Biochemist: Which surface of this Thermoplasmata PemK/MazF family toxin does the nanobody cover?

Target: MIIENLQIWSADVWFEEGTQSKPRPVIVVDSVSYSILQLTSKTEREGYVIKDWEKAGLRKPSVIRTDRLVILRESDFKDYVGTLTERDVEGFLTYLRSNPPYH

Starting nanobody: QVQLVESGGGLVQAGGSLRLSCAASGSTSSIFESGWYRQAPGKERELVAAILVESGITYYADSVKGRFTISRDNAKNTVYLQMNSLKPEDTAVYYCAAARGILSTIYWGQGTQVTVSS

Structure prediction before any mutation:
Amino acid sequence: MIIENLQIWSADVWFEEGTQSKPRPVIVVDSVSYSILQLTSKTEREGYVIKDWEKAGLRKPSVIRTDRLVILRESDFKDYVGTLTERDVEGFLTYLRSNPPYH
Amino acid sequence: QVQLVESGGGLVQAGGSLRLSCAASGSTSSIFESGWYRQAPGKERELVAAILVESGITYYADSVKGRFTISRDNAKNTVYLQMNSLKPEDTAVYYCAAARGILSTIYWGQGTQVTVSS
């Protein structure tokens, strides 16, 4: 199983309460440490709004949340979902470089 | 450590062109992204352009799209910024930047002054 930067995976991510949740889409931002950002279909959330979500393998319009960095174990990654289109890579990285996370 | 050395700054008339270069040395094999930022007096440092080393994907600030082009020579570990149709508002110190990952610390050069006269 090869996990690389900018890949979208379905992964087990803990909630704020610390309870295990259903697998949810995440994007890999550091493939060495398994650091990820969560995706949400709540499109009113602050973050990068994915333009080509269907081509990226997502079932719903989605936002990459940039307010919560999570470090996973390799075993938390369940299924490869897809990768961002080139314009969404451009948009996402432009967003991150213009709005650096403080966390 | 990564060391970055910029060159190519200077004074140019509006409508003119200038090419910036940035040579990287040290632990360069781990660079994920190279880029250029700029800072005008009294303003925050802002992204100008960036390029992903592996994929070659580029991205630009809206204010420079269509006028500036970033490129990279991987064999020389050198990134270039071709600046065309320069405007007085492009006047700033331009900083070369390198990052090891998407949310990693950015390494900075010393900066090179670009001044565009009307």
């Amino acid at each position: 199983m090869i996990i690389e930067n900018l890949q979208i995976w379905s992964a087990d991510v803990w909630f704020e309460e610390g309870t295990q949740s259903k697998p949810r889409p995440v994007i890999v931002v550091d493939s060495v440490s398994y650091s990820i950002l969560q995706l949400t279909s709540k499109t009113e959330r602050e973050g990068y709004v994915i333009k080509d979500w269907e081509k990226a393998g997502l079932r719903k319009p989605s936002v990459i949340r940039t307010d919560r960095l999570v470090i996973l174990r390799e075993s938390d990654f369940k299924d490869y979902v897809g990768t961002l289109t080139e314009r969404d890579v451009e948009g996402f990285l432009t967003y991150l470089r213009s709005n650096p996370p403080y966390h | 450590q990564v060391q970055l050395v910029e060159s190519g700054g200077g004074l140019v008339q509006a409508g003119g062109s200038l090419r910036l270069s940035c040579a990287a040395s040290g632990s360069t094999s781990s660079i994920f992204e190279s880029g250029w930022y700029r800072q005008a007096p009294g303003k925050e440092r802002e992204l100008v352009a960036a390029i992903l080393v592996e994929s070659g994907i580029t991205y630009y600030a809206d204010s420079v799209k269509g006028r500036f082009t970033i490129s990279r020579d991987n064999a020389k570990n050198t990134v270039y910024l071709q600046m065309n149709s320069l405007k007085p508002e492009d006047t700033a110190v331009y900083y070369c930047a390198a990052a090891r990952g998407i949310l990693s610390t950015i390494y900075w050069g010393q900066g090179t002054q670009v001044t565009v006269s009307s």

Structural biologist: A helix running from E86 to R97, the neighbouring strands and the tail beyond it. Every structure and effect here comes from computer modelling of the interface, not measurement. Numbering is sequential along each chain, not an antibody scheme.

Biochemist: What does the first round's edit, Y59T in the nanobody's CDR2, do?

Structural biologist: It is expected to hurt. The tyrosine lies across the target's E90, L93, T94 and R97, whereas threonine reaches only E90, apparently too short to span the helix. The starting design remains the current lead.

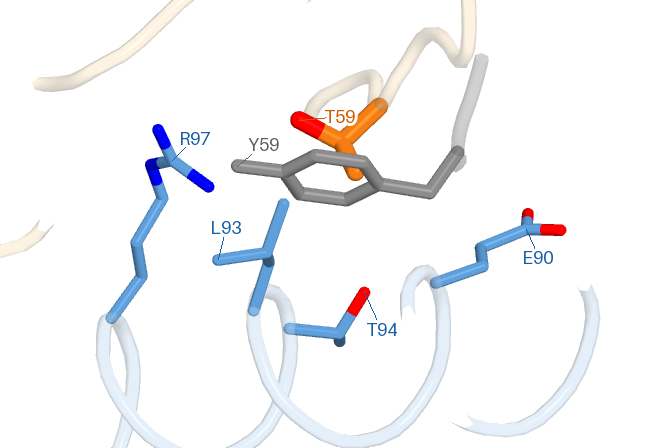
Y59T beside target E90, L93, T94 and R97, with the old side chain gray, the new one orange and target residues blue. These views use one predicted model apiece and draw its polar contacts as dashes; some don't hold up in repeat predictions, and the text doesn't count them.

Biochemist: And L52N and I57S in CDR2, with I102L in CDR3?

Structural biologist: Together they should hurt badly, and no reliable complex emerges. The original residues cover greasy target side chains, including L6, V29, V89 and L93. Two polar replacements may suit that patch poorly, but no single edit can be blamed.

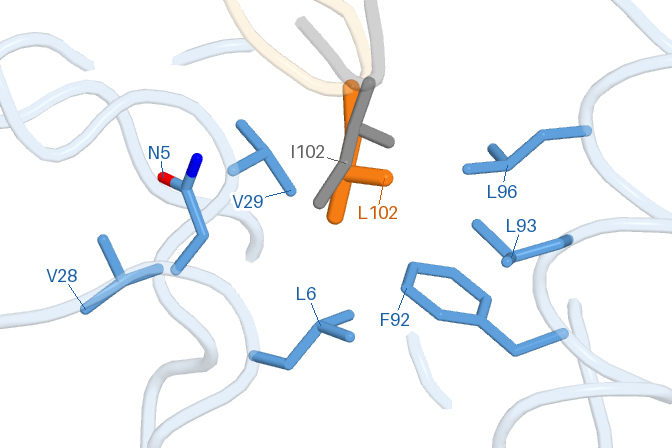
I102L near target L6, V29, F92 and L93.

Biochemist: What about I57F?

Structural biologist: That is expected to help, and it enters the current lead. Phenylalanine keeps the target's E86 and V89 and adds E90, plausibly because its broad ring covers more helix. The nanobody's K65 also gains a salt bridge to E90.

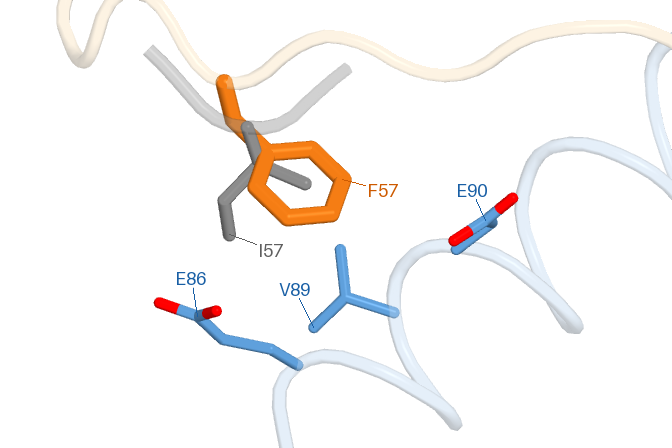
I57F beside target E86, V89 and E90.

Biochemist: How do E33Q in CDR1, F57Y and Y59S fare together?

Structural biologist: They are predicted to hurt greatly, leaving the binding mode uncertain. Glutamine lacks the charge for E33's salt bridge to target R97, serine removes a ring from the helix, and tyrosine adds a hydroxyl. Any could contribute.

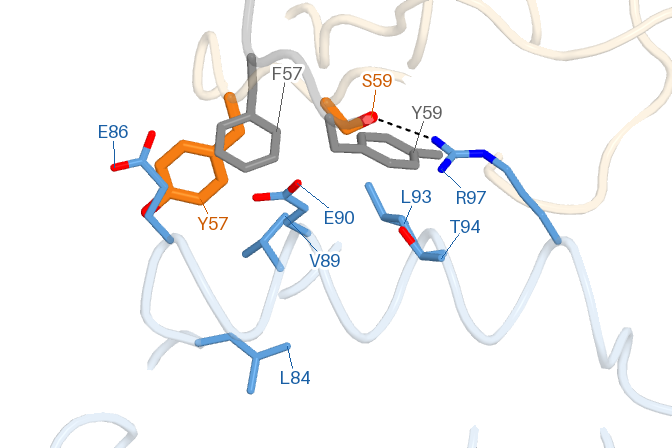
F57Y and Y59S along target E86, V89, E90 and L93.

Biochemist: And A99L in CDR3?

Structural biologist: Little difference is expected, so it isn't kept. Leucine rests against target R97, which alanine only grazes, but the nanobody's G101 loses its backbone hydrogen bond to that arginine. The two may cancel.

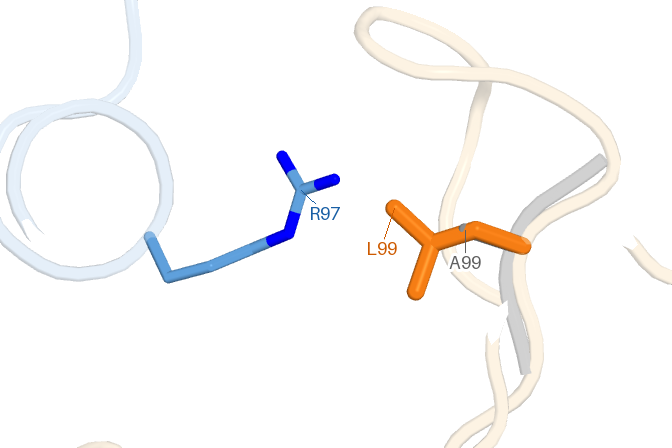
A99L next to target R97.

Biochemist: What of A99Q at the same spot?

Structural biologist: Expect it to hurt considerably. Glutamine finds no stable contact, and the K65 salt bridge and G101 hydrogen bond disappear, despite new bonds from the nanobody's Y37 and Y59 to R97. A polar group here may unsettle the arginine's surroundings.

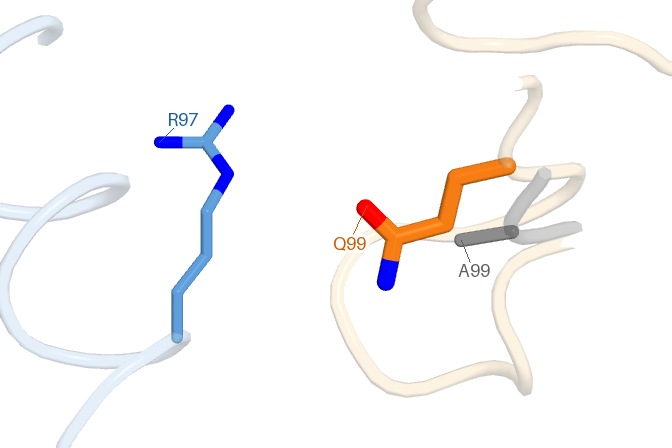
A99Q with target R97.

Biochemist: Back in CDR2, L52F?

Structural biologist: It should hurt sharply. Leucine sits against target L93, while phenylalanine yields no trustworthy placement. Both are hydrophobic, so I suspect the ring's size or shape.

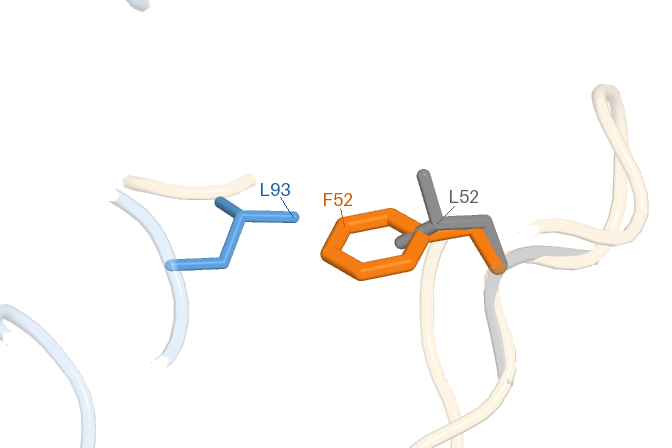
L52F near target L93, with the variant overlaid on the earlier design's pose.

Biochemist: Next, A99L, I102V and I106Y, all in CDR3?

Structural biologist: This round is expected to help, and all three join the current lead. Valine keeps isoleucine's contacts with target N5, L6, V29, F92 and R97, and adds a backbone-to-backbone hydrogen bond with V29. Tyrosine lies against target P100 and P101, a natural pairing of aromatic and proline rings, where isoleucine only brushed R97. L99 scarcely meets R97, and the nanobody's F32 gains N5 and L6. This round alone can't divide the credit.

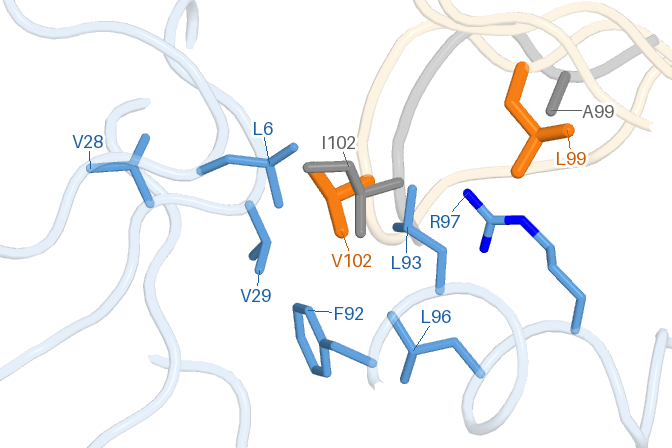
I102V and A99L among target L6, V29, F92 and R97.

Biochemist: What if V102I alone restores the isoleucine?

Structural biologist: That is predicted to hurt a lot. The F92 contact and the backbone bond with V29 vanish, as does F32's packing on N5 and L6. Valine therefore matters in this setting, probably because its smaller size lets the loop settle against the target's strand.

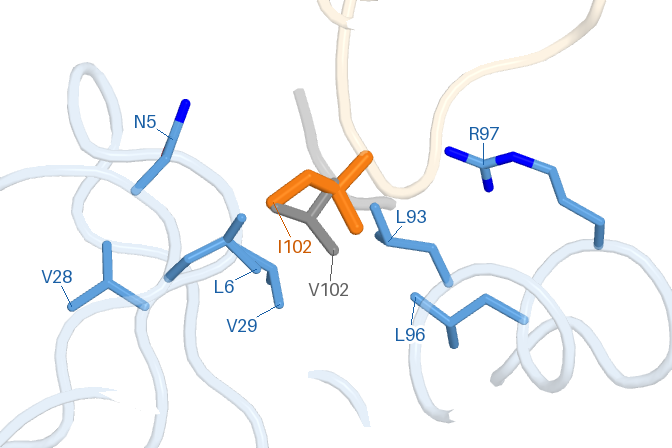
V102I near target N5, L6, V29 and R97.

Biochemist: And its neighbour, G101A?

Structural biologist: The edit should help, and the current lead takes it up. Glycine only skims target N5, V29 and R97, whereas alanine packs against D30. The nanobody's L99 now presses on R97, and its framework R45 reaches target P100 and Y102. The methyl group may also steady the loop.

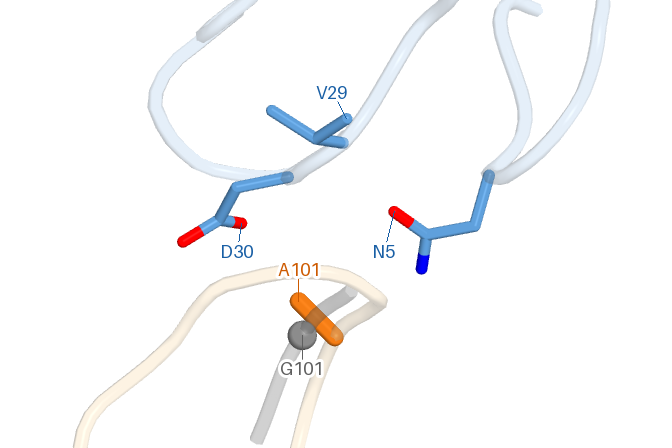
G101A beside target N5, V29 and D30.

Biochemist: How does F57K do?

Structural biologist: It is expected to hurt severely, with no dependable pose. Lysine might seem suited to target E86 and E90, but the phenylalanine also covers V89. Hydrophobic coverage seems to count for more here than complementary charge.

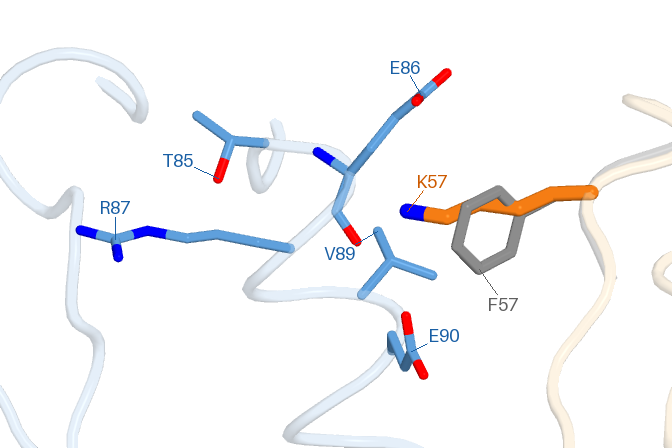
F57K near target E86, V89 and E90, with the variant overlaid on the earlier design's pose.

Biochemist: What about R100N in CDR3?

Structural biologist: The prediction is that it hurts greatly, and the complex becomes uncertain. The arginine hardly touches target N5, so its contacts don't explain this.

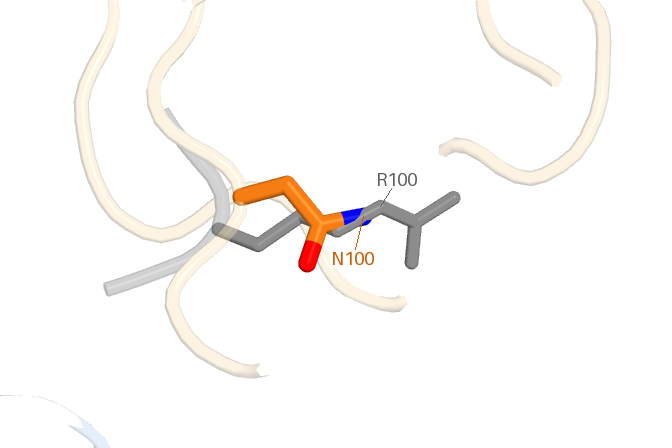
R100N overlaid on the earlier design's pose, with no target residue close enough to draw.

Biochemist: And L103F, further along that loop?

Structural biologist: It too should hurt badly. Both residues pack against target V29 and hydrogen-bond to its backbone, but phenylalanine trades L37 and L96 for L69. The ring apparently fits this hydrophobic patch less well than leucine's branched tip.

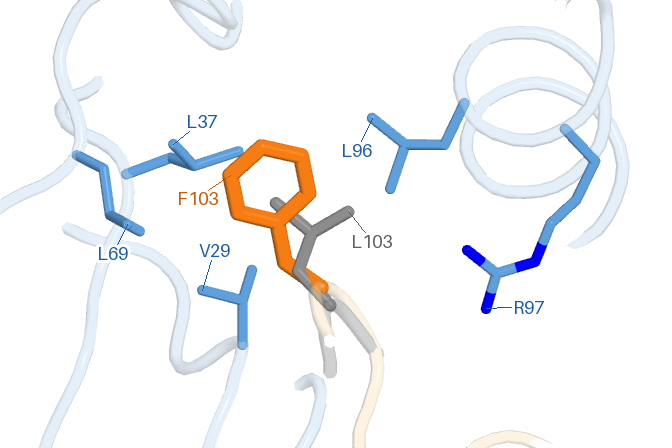
L103F among target V29, L37, L69 and L96.

Biochemist: What does a hydrophobic residue do at position 100, with R100I?

Structural biologist: It is expected to hurt heavily, again without a credible placement. Neither replacement stands in for arginine, which may support the loop's shape or supply useful charge, though the contacts can't tell us.

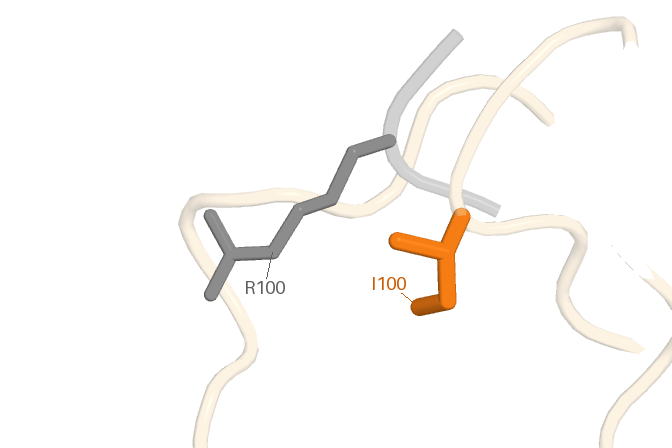
R100I, with no target residue close enough to draw.

Biochemist: Then E33D, L52Y and Y106V together?

Structural biologist: They should hurt substantially, and the model can't place the nanobody with confidence. Aspartate shortens the reach to target R97, tyrosine puts another ring by L93, and valine removes the ring from the prolines. Their effects can't be separated.

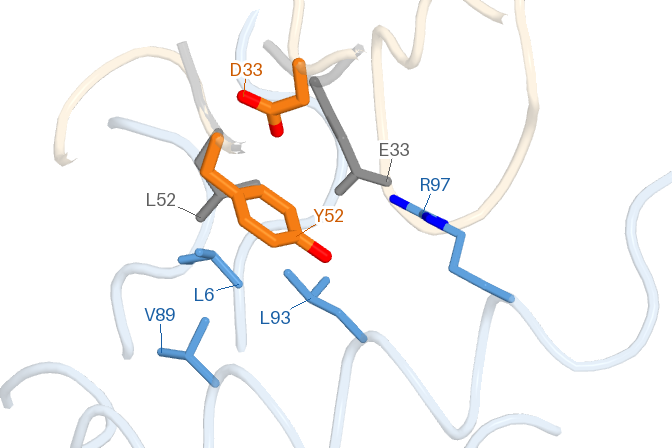
L52Y and E33D near target L93 and R97, with the variant overlaid on the earlier design's pose.

Biochemist: How about F32W in CDR1, with R100S and Y106W?

Structural biologist: This set is expected to hurt a great deal, with no convincing complex. Tryptophans might crowd F32's site on target N5 and L6 or Y106's on the prolines, but losing R100 could be enough by itself.

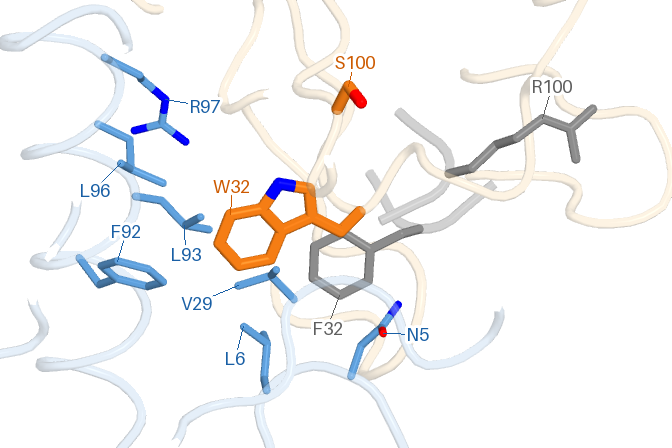
F32W and R100S in the region of target N5, L6 and V29.

Biochemist: And L99V, A101R and Y106Q?

Structural biologist: The trio is predicted to hurt markedly. Valine still meets target R97 and arginine gains a salt bridge to D30, but glutamine leaves the prolines for R97, and framework Y37 and R45 lose the target's tail. The new charge pair doesn't appear to compensate.

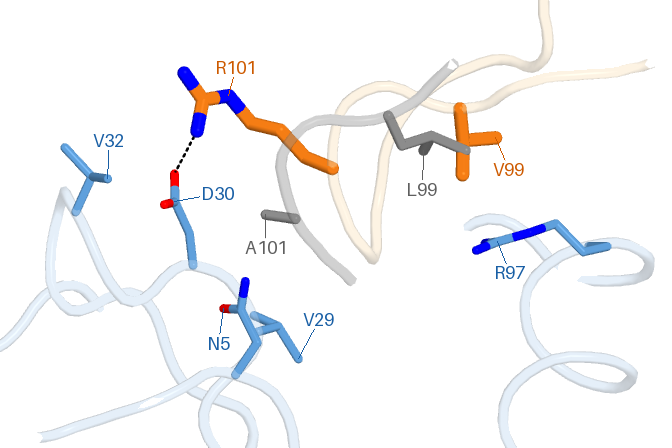
A101R and L99V with target D30 and R97.

Biochemist: What does Y106W do alone?

Structural biologist: It is expected to hurt strongly. Tryptophan packs on target R97 instead of P100 and P101, while R45 loses Y102 and Y59 loses R97. Being aromatic seems insufficient, since the ring must also fit against the prolines.

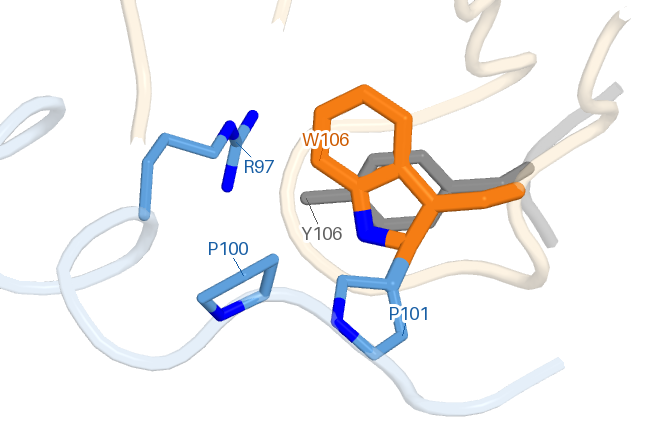
Y106W near target R97, P100 and P101.

Biochemist: Which design comes out best overall?

Structural biologist: The one carrying I57F, A99L, G101A, I102V and I106Y. Its predicted interface is confident and far better than the starting one.

Final nanobody: QVQLVESGGGLVQAGGSLRLSCAASGSTSSIFESGWYRQAPGKERELVAAILVESGFTYYADSVKGRFTISRDNAKNTVYLQMNSLKPEDTAVYYCAALRAVLSTYYWGQGTQVTVSS

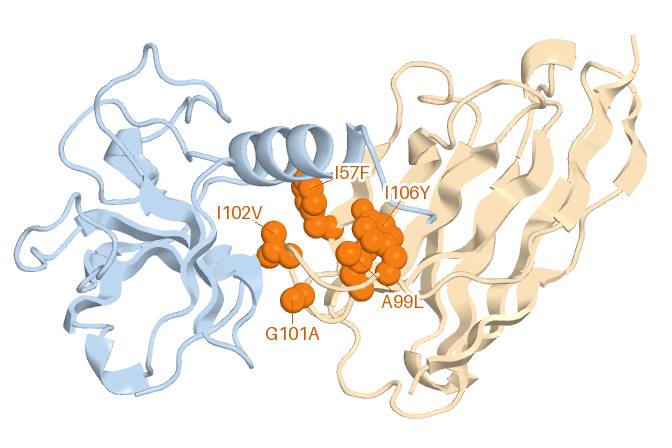
The whole final complex, with the target pale blue, the nanobody pale orange and side chains that differ from the start as orange spheres.

Biochemist: So what does this target want from a binder?

Structural biologist: The predictions favor closely fitted hydrophobic packing with salt bridges alongside. On the target's helix, that means leucine at nanobody position 52 against L93, and rings at 57 and 59 covering V89, E90 and L93. E33 pairs with R97, and K65 with E90, though neither is tested alone.

In CDR3 they favor alanine at 101 by D30, then valine at 102 and leucine at 103, both packing on V29 and bonding to its backbone. Tyrosine at 106 covers the tail's prolines, assisted by framework Y37, R45 and W108. Position 99 tolerates alanine or leucine, and R100 is worth keeping despite its scant contact.

The modelling argues against extra bulk at 52, 102, 103 and 106, a short side chain at 59, lysine at 57 and glutamine at 99.